User: How does this 74-residue minibinder sit on its target, an archease domain-containing protein from Panagrolaimomorpha?

Target: MSDDCPPIPSKKYEYLDHPADVQLHAWGANISEALEQLVIAMYGYITDEIDTVEPVYSMDASVSDCADVESMVFHILDEMLFLFNAEPFFIGRVARVLDYNAETHSVSMRAWGESFDKNRHPVGTEIKAITYSNMQVRNEEDGSVHIYVIVDI

Starting design: SERIRRQIVRLQELLARLESFRDDIFGGRLEERLKRSDGRNQRRYAKHPDERLVEMADHNIGLIKEAIAQLKAQ

The predicted pose of the binder on its target:
């Protein structure tokens, strides 16, 4: 286990029914926490048991100067999906926002996890793409942020 | 300990794979490498410019190297 891994947070995400795809719903006290939860929601759909993922090492992903907040959400989640789909086939257990700029719609994130191993991580469902379909970033009156993303499976 | 040694070996193997991948992108050989893999890999890489793939790989290579160094210091 990596010494710099943050504590595993309480679960603030769920999967909502969709006829052909799945809708990820994640939330937090602010957009950074909601993004951290959204990333783990995505990885937790790819493997049926996210608790089997050990935070052995970390990987970073970042996006900058996105057109709006929805574009930022799309692209950062797509970058995290790419980390799973490319060498070394990373799957994350814990994620943190390293930097967030609301004015430029830029975010950098670190996730702690390991390389996916079908002999250790129960295979869930392949995610083919992040979509903009019905994407929502809701700022609630209590200051919390909720993010909804449909992913193509 | 034996656990730490196994983790170092695993990370060194991952590092070698990522460095090889990065070198293929930098050398313009990504398309050749992907022809020997299934269509999932071709789809995965088609949407990223090679320059961005190299930047991502270099950054994450650095993180893996730091993780190895920390384990060796234990």
């Amino acid at each position: 286990m990596s010494d710099d891994c943050p504590p595993i947070p309480s679960k603030k995400y769920e999967y909502l029914d969709h006829p052909a795809d799945v809708q990820l719903h994640a939330w937090g006290a602010n957009i950074s926490e909601a993004l951290e939860q959204l990333v783990i929601a995505m990885y937790g759909y790819i493997t049926d048991e996210i608790d089997t993922v050990e935070p052995v090492y970390s990987m970073d992903a970042s996006v900058s100067d996105c057109a709006d907040v929805e574009s930022m959400v799309f692209h950062i989640l797509d970058e995290m999906l790419f980390l799973f789909n490319a060498e070394p086939f990373f799957i994350g257990r814990v994620a943190r926002v390293l930097d967030y700029n609301a004015e430029t719609h830029s975010v950098s994130m670190r996730a702690w996890g390991e390389s996916f191993d079908k002999n250790r991580h129960p295979v869930g469902t392949e995610i083919k793409a992040i979509t903009y379909s019905n994407m929502q970033v809701r700022n609630e009156e209590d200051g919390s942020v909720h993010i909804y993303v449909i992913v193509d499976i | 300990s034996e656990r730490i040694r196994r983790q170092i070996v695993r990370l060194q193997e991952l590092l070698a794979r990522l460095e090889s991948f990065r070198d293929d992108i930098f050398g313009g050989r990504l398309e050749e490498r992907l022809k020997r893999s299934d269509g999932r890999n071709q789809r995965r890489y088609a949407k990223h410019p090679d320059e961005r793939l190299v930047e991502m790989a270099d950054h994450n290579i650095g993180l893996i190297k730091e993780a190895i160094a920390q384990l060796k210091a234990q």

Reply: Every structure and binding effect here comes from computational prediction, not from an experiment. The binder's first helix lies against target Tyr57, Glu87 and Pro88. Its third helix meets target Phe82, Asn85 and Ala86, while its fourth spans target Phe82 and the strand carrying Met59 and Asp60. Several basic binder side chains pair with acidic ones on the target.

User: With that as the baseline, how's binding affected by N60L?

Reply: Binder Asn60, in helix 4, rests on target Met59 and hydrogen-bonds to the backbone of target Asp60. Predicted binding is affected negatively, and the variant has no reliable placement. Leucine's side chain cannot make that hydrogen bond, which may explain the loss.

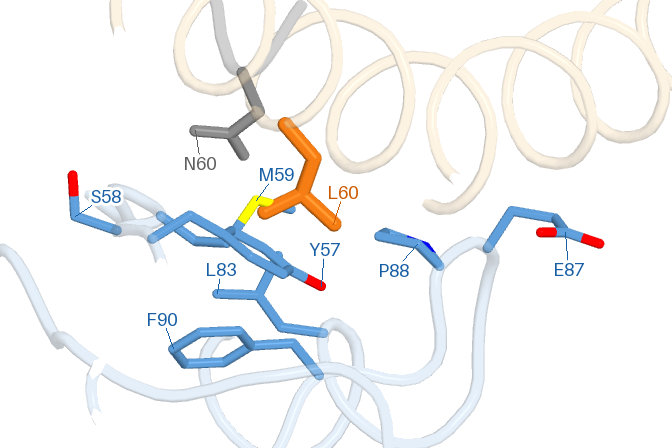
N60L overlaid on the baseline pose near target Met59 and Leu83, with the old side chain gray, the new one orange and target residues blue. Here and below, any dashes link polar atoms that lie close in one sampled model; a bond that most other predictions lack is treated as absent in the text.

User: Explain what L11K with I64L does to binding.

Reply: Binder Leu11, in helix 1, touches target Tyr57, while binder Ile64, in helix 4, has no steady partner. The pair impairs predicted binding and leaves the pose uncertain. Lysine's charge may suit that spot poorly, but neither substitution is tested alone.

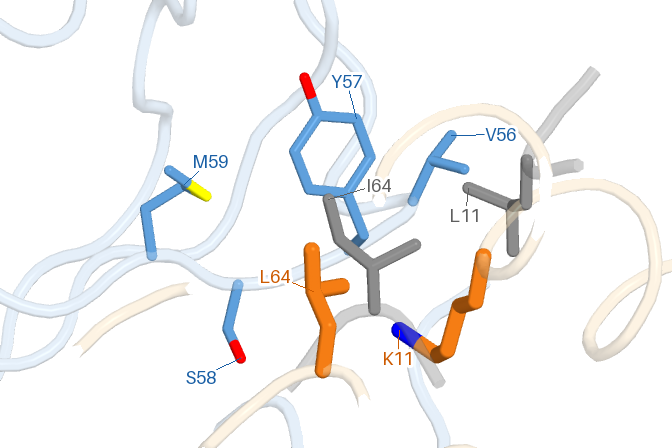
L11K and I64L beside target Val56, Tyr57, Ser58 and Met59.

User: Is complex formation favoured or disfavoured by N60T, which again replaces the asparagine bonded to the target strand?

Reply: Disfavoured in the prediction, with no dependable pose. Threonine is polar, but it is probably too short to reach the backbone of target Asp60, and its branching suits helices poorly.

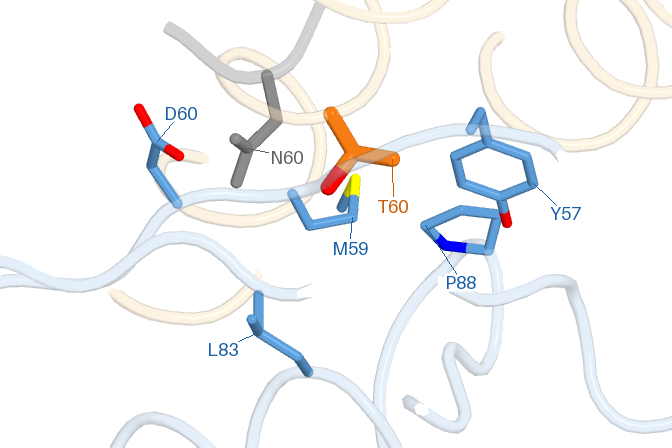
N60T overlaid on the baseline pose near target Met59 and Asp60.

User: In the model, does R44K with L63Q tighten or loosen the complex?

Reply: Binder Arg44, in helix 3, hydrogen-bonds to target Asn85, and binder Leu63, in helix 4, covers target Met59, Asp60 and Arg110. The pair loosens the modelled complex, and no clear arrangement emerges. Lost hydrogen bonding or poorer nonpolar packing could be responsible.

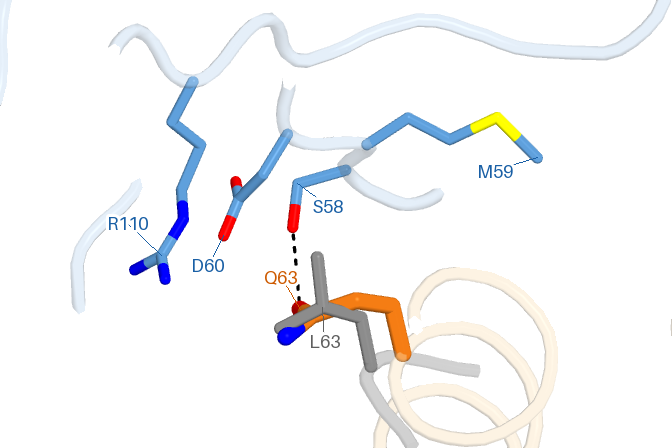
L63Q beside target Ser58, Met59, Asp60 and Arg110.

User: Would dropping R17L with R44A from the panel mean missing a better binder?

Reply: Binder Arg17, in helix 1, forms a salt bridge with target Glu87, and binder Arg44 bonds to target Asn85. Yes, keep the pair; it is predicted to bind far better and becomes the baseline. Binder Leu17 lies against target Glu87 and Pro88, and binder Ala44 against target Phe82 and Asn85. Binder Leu18 and Asn41 also reach target Pro88 and Phe89, respectively. Smaller nonpolar side chains may let the helices settle closer, though the credit cannot be divided.

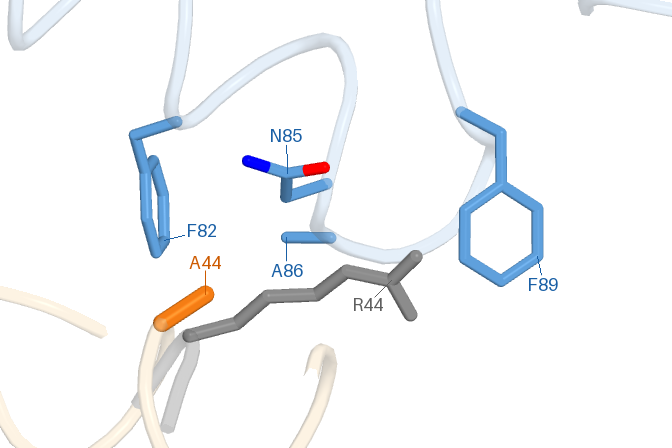
R44A beside target Phe82, Asn85, Ala86 and Phe89.

User: Up, down or flat: how does L14V with Q74L affect binding?

Reply: Binder Leu14, in helix 1, sits against target Tyr57 and Pro88, and the binder's terminal Gln74 hydrogen-bonds to target Asp3. Predicted binding goes sharply down, without a trustworthy pose. Valine may fall short of leucine's partners, and the terminal bond could matter too.

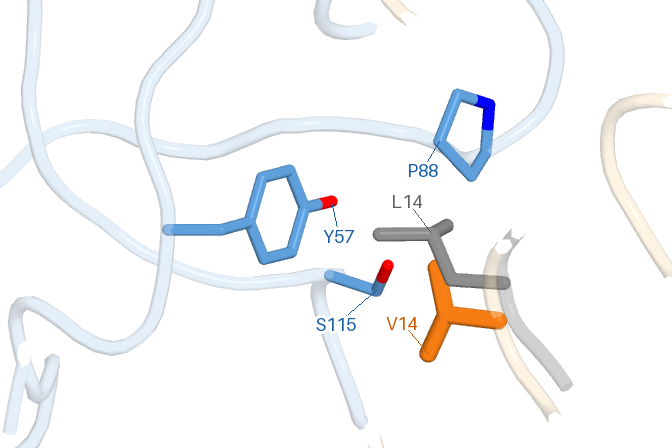
L14V overlaid on the baseline pose near target Tyr57, Pro88 and Ser115.

User: How's binding affected by F21A with S37L?

Reply: Binder Phe21, in helix 1, only grazes target Glu87, and the binder's loop residue Ser37 has no consistent contact. The predicted effect is strongly positive, making this the baseline. Binder Ala21 now rests on target Glu87, which binder Leu37 brushes and binder Tyr45 gains a hydrogen bond to. Binder Leu18 eases off target Pro88. Removing the bulky ring plausibly makes room for the glutamate, but either substitution could contribute.

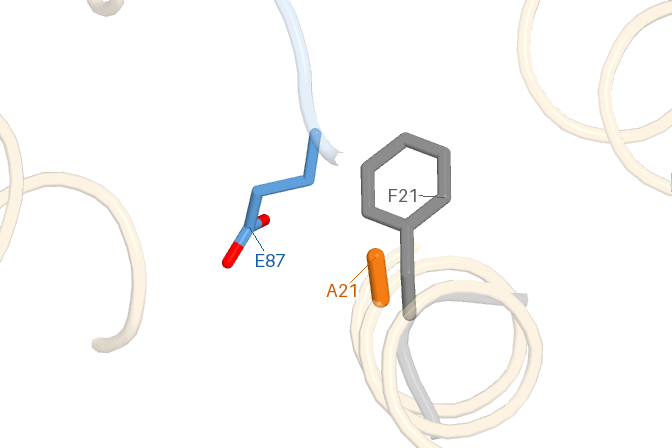
F21A beside target Glu87.

User: Explain what R40A with L63M does to binding.

Reply: Binder Arg40, in helix 3, currently hydrogen-bonds to target Asn85, and binder Leu63 covers target Met59 and Asp60. The pair greatly impairs predicted binding. Binder Ala40 scarcely reaches target Asn85 and Glu126, while binder Met63 meets target Ser58, Asp60 and Arg110 but misses Met59. Among other shifts, binder Ala44 leaves target Phe82. Losing either arginine's reach or leucine's fit could explain this.

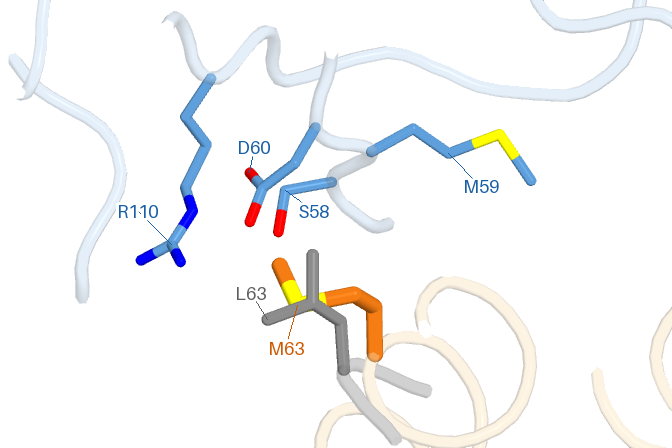
L63M beside target Ser58, Met59, Asp60 and Arg110.

User: Is complex formation favoured or disfavoured by L14A with L17S?

Reply: Both binder leucines touch target Pro88, with the first also on target Tyr57 and the second on target Glu87. Formation is predicted to be strongly disfavoured, and the placement is unresolved. The smaller residues probably strip nonpolar cover from the proline.

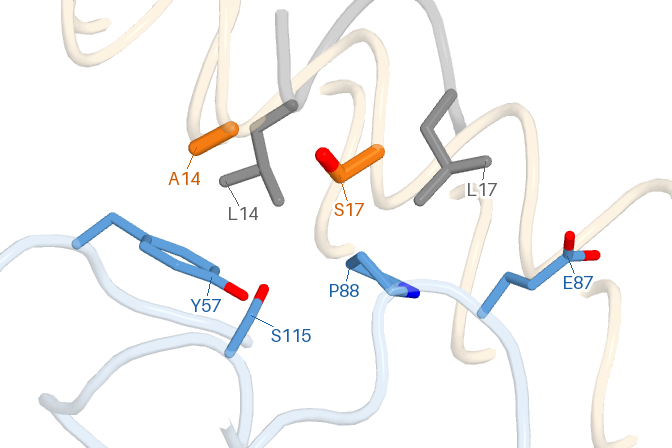
L14A and L17S overlaid on the baseline pose near target Tyr57, Glu87 and Pro88.

User: Does L18R with R40K tighten or loosen the modelled complex?

Reply: Binder Leu18, in helix 1, skims target Glu87 and Pro88, while binder Arg40 bonds to target Asn85. The modelled complex loosens considerably. Binder Arg18 contacts target Pro88 as binder Leu17 loses it, and binder Lys40 meets target Glu126 instead of Asn85. Binder Tyr45 also loses its bond to target Glu87. Either substitution may disturb the fit around this target loop.

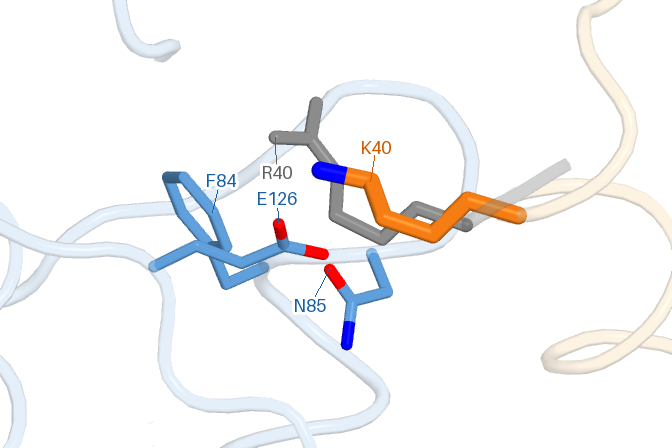
R40K beside target Phe84, Asn85 and Glu126.

User: Would I miss a better binder by dropping L14A alone?

Reply: This trims the binder leucine lying against target Tyr57 and Pro88. No, drop it; predicted binding declines steeply, with no convincing pose. This round isolates the position, suggesting that leucine's nonpolar bulk anchors helix 1.

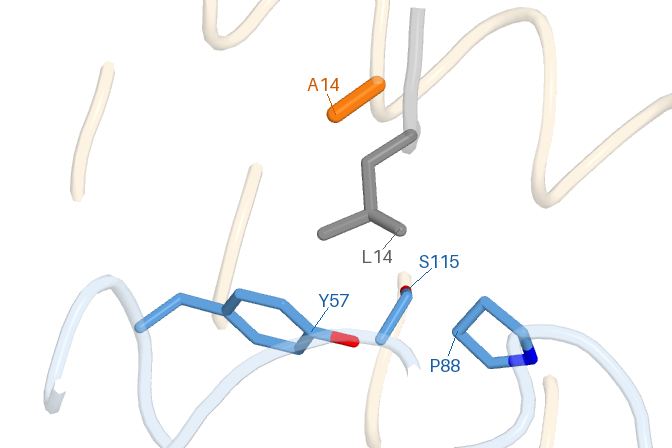
L14A overlaid on the baseline pose near target Tyr57, Pro88 and Ser115.

User: Up, down or flat for Q12E with L14A?

Reply: Binder Gln12, in helix 1, has no regular partner, whereas binder Leu14 meets target Tyr57 and Pro88. Computed binding is far down and the pose unsettled. Losing the leucine is probably enough to account for that.

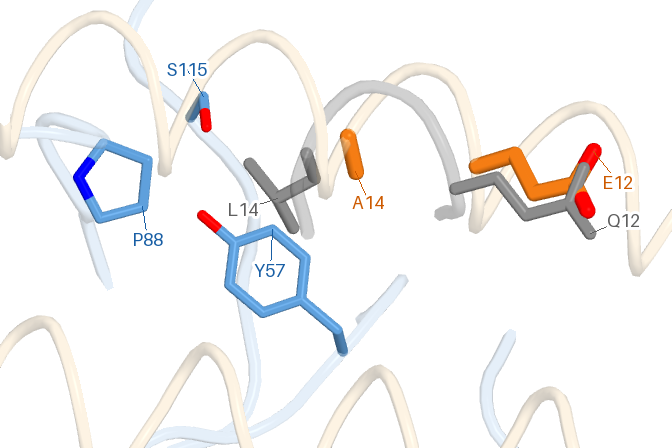
Q12E and L14A overlaid on the baseline pose, with target Tyr57, Pro88 and Ser115.

User: How's binding affected by A44R with Y45W?

Reply: In helix 3, binder Ala44 touches target Phe82 and Asn85, while binder Tyr45 rests on target Ala86 and bonds to target Glu87. The predicted effect is strongly negative. Binder Arg44 keeps target Asn85 and bonds to the backbone of target Lys128. Binder Trp45 covers target Phe82 and Ala86 without the glutamate bond, and binder Leu17 leaves target Pro88. Added bulk or the missing hydroxyl may outweigh the new contacts.

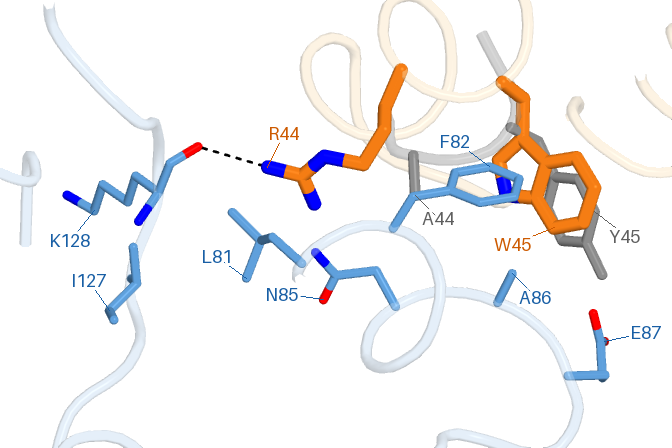
A44R and Y45W beside target Phe82, Asn85, Ala86, Glu87 and Lys128.

User: Explain what N60H does to binding.

Reply: Binder Asn60 still touches target Met59 and bonds to the backbone of target Asp60. Histidine severely impairs predicted binding, leaving no reliable pose. Taken with leucine and threonine, this suggests that the site needs asparagine's particular size and hydrogen-bonding geometry.

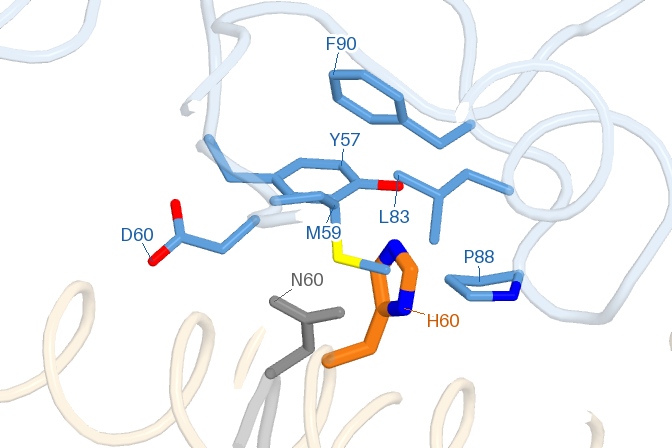
N60H overlaid on the baseline pose near target Met59, Asp60 and Leu83.

User: Is complex formation favoured or disfavoured by L14A with N41Q?

Reply: Binder Leu14 contacts target Tyr57 and Pro88, and binder Asn41, in helix 3, contacts target Phe89. Formation is heavily disfavoured in the model, with no clear placement. Since L14A does that alone, little can be inferred about glutamine.

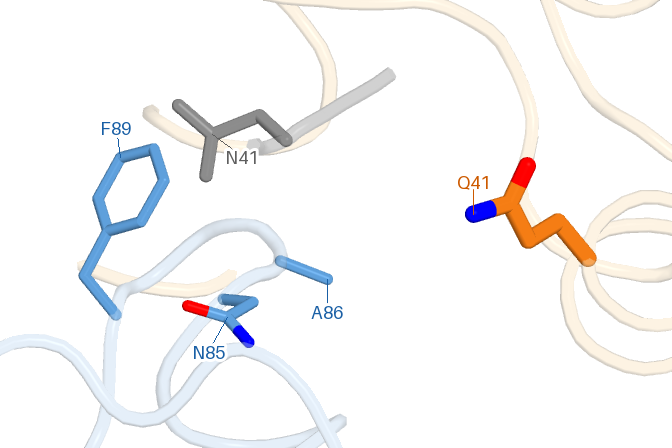
N41Q overlaid on the baseline pose near target Asn85, Ala86 and Phe89.

User: Does A21P with Y45F tighten or loosen the modelled complex?

Reply: Binder Ala21 touches target Glu87, and binder Tyr45 bonds to it while resting on target Ala86. The modelled complex loosens greatly and its geometry is uncertain. Proline may distort helix 1, and phenylalanine lacks the bonding hydroxyl, so either could be at fault.

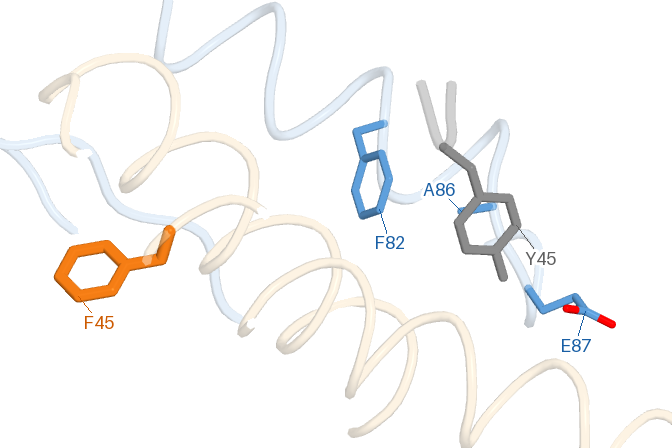
Y45F overlaid on the baseline pose near target Phe82, Ala86 and Glu87.

User: If I drop L14A with L17I, am I missing a better binder?

Reply: These replace the binder leucines that share target Pro88. No, drop the pair; expected binding falls a long way, and no dependable pose appears. Isoleucine evidently fails to rescue L14A, though its own effect is unknown.

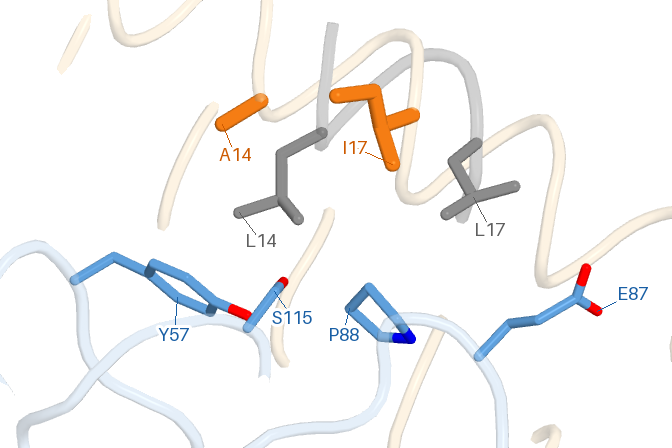
L14A and L17I overlaid on the baseline pose near target Tyr57, Glu87 and Pro88.

User: Up, down or flat for L11A?

Reply: Binder Leu11 leans on target Tyr57. Predicted binding goes up, and this becomes the baseline. Binder Ala11 only brushes target Val56, but binder Gln7 now lies against that valine and hydrogen-bonds to target Glu54, which also gains a salt bridge with binder Arg10. Binder Arg52 and Gln74 lose their bonds to target Ser62 and Asp3, respectively. A small side chain may let helix 1 settle differently, which the long lysine tried earlier would probably not allow.

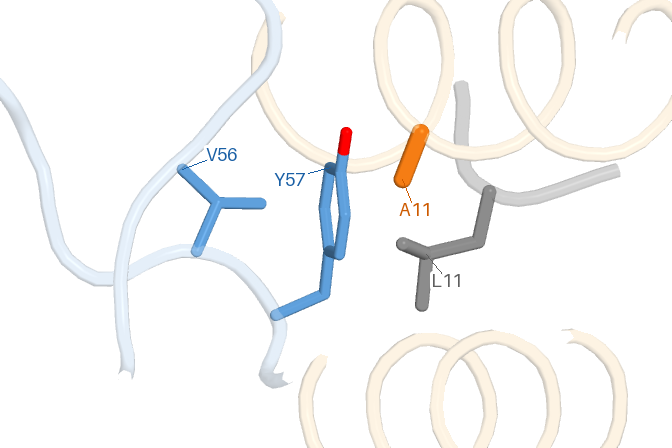
L11A beside target Val56 and Tyr57.

User: How's binding affected by L14A on this baseline?

Reply: Binder Leu14 now sits against target Pro88 and Ser115. The predicted effect is strongly negative, with no settled pose. The leucine's partners have shifted, but the proline remains among them, so covering it is probably what matters.

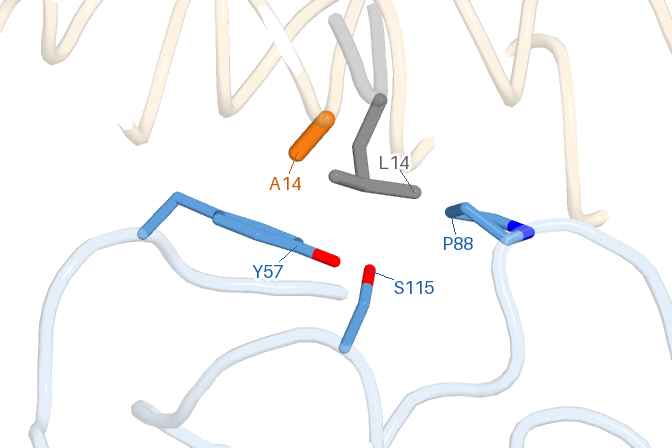
L14A overlaid on the baseline pose near target Tyr57, Pro88 and Ser115.

User: Which design ranks best overall, and what does this target want?

Reply: The best carries L11A, R17L, F21A, S37L and R44A. It has a confidently modelled interface and is predicted to bind far better than the start.

Final design: SERIRRQIVRAQELLALLESARDDIFGGRLEERLKRLDGRNQRAYAKHPDERLVEMADHNIGLIKEAIAQLKAQ

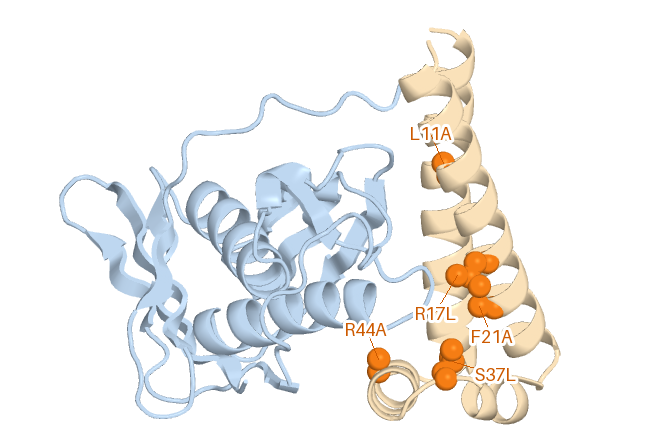
The whole final complex, with the target pale blue, the binder pale orange and side chains that differ from the start as orange spheres.

The predictions favour close packing around the target loop from Asn85 to Pro88. Binder Leu14 and Leu17 supply nonpolar cover for the proline, binder Tyr45 hydrogen-bonds to target Glu87, and binder Arg40 reaches target Asn85 and Glu126. Along the target strand, they favour binder Asn60 for its backbone hydrogen bond and binder Leu63 over target Met59. Binder His48, Leu53 and Met56 cover target Phe82, though no round varies them.

Single substitutions give the clearest support for leucine at binder position 14, asparagine at 60 and a small alanine at 11. The case for binder Leu17, Ala21, Leu37, Arg40, Ala44, Tyr45 and Leu63 rests on paired changes. The predictions argue against shortening binder Leu14 or replacing Asn60 and, more tentatively, against bulk at binder positions 21 and 44, proline in helix 1, or losing the tyrosine hydroxyl.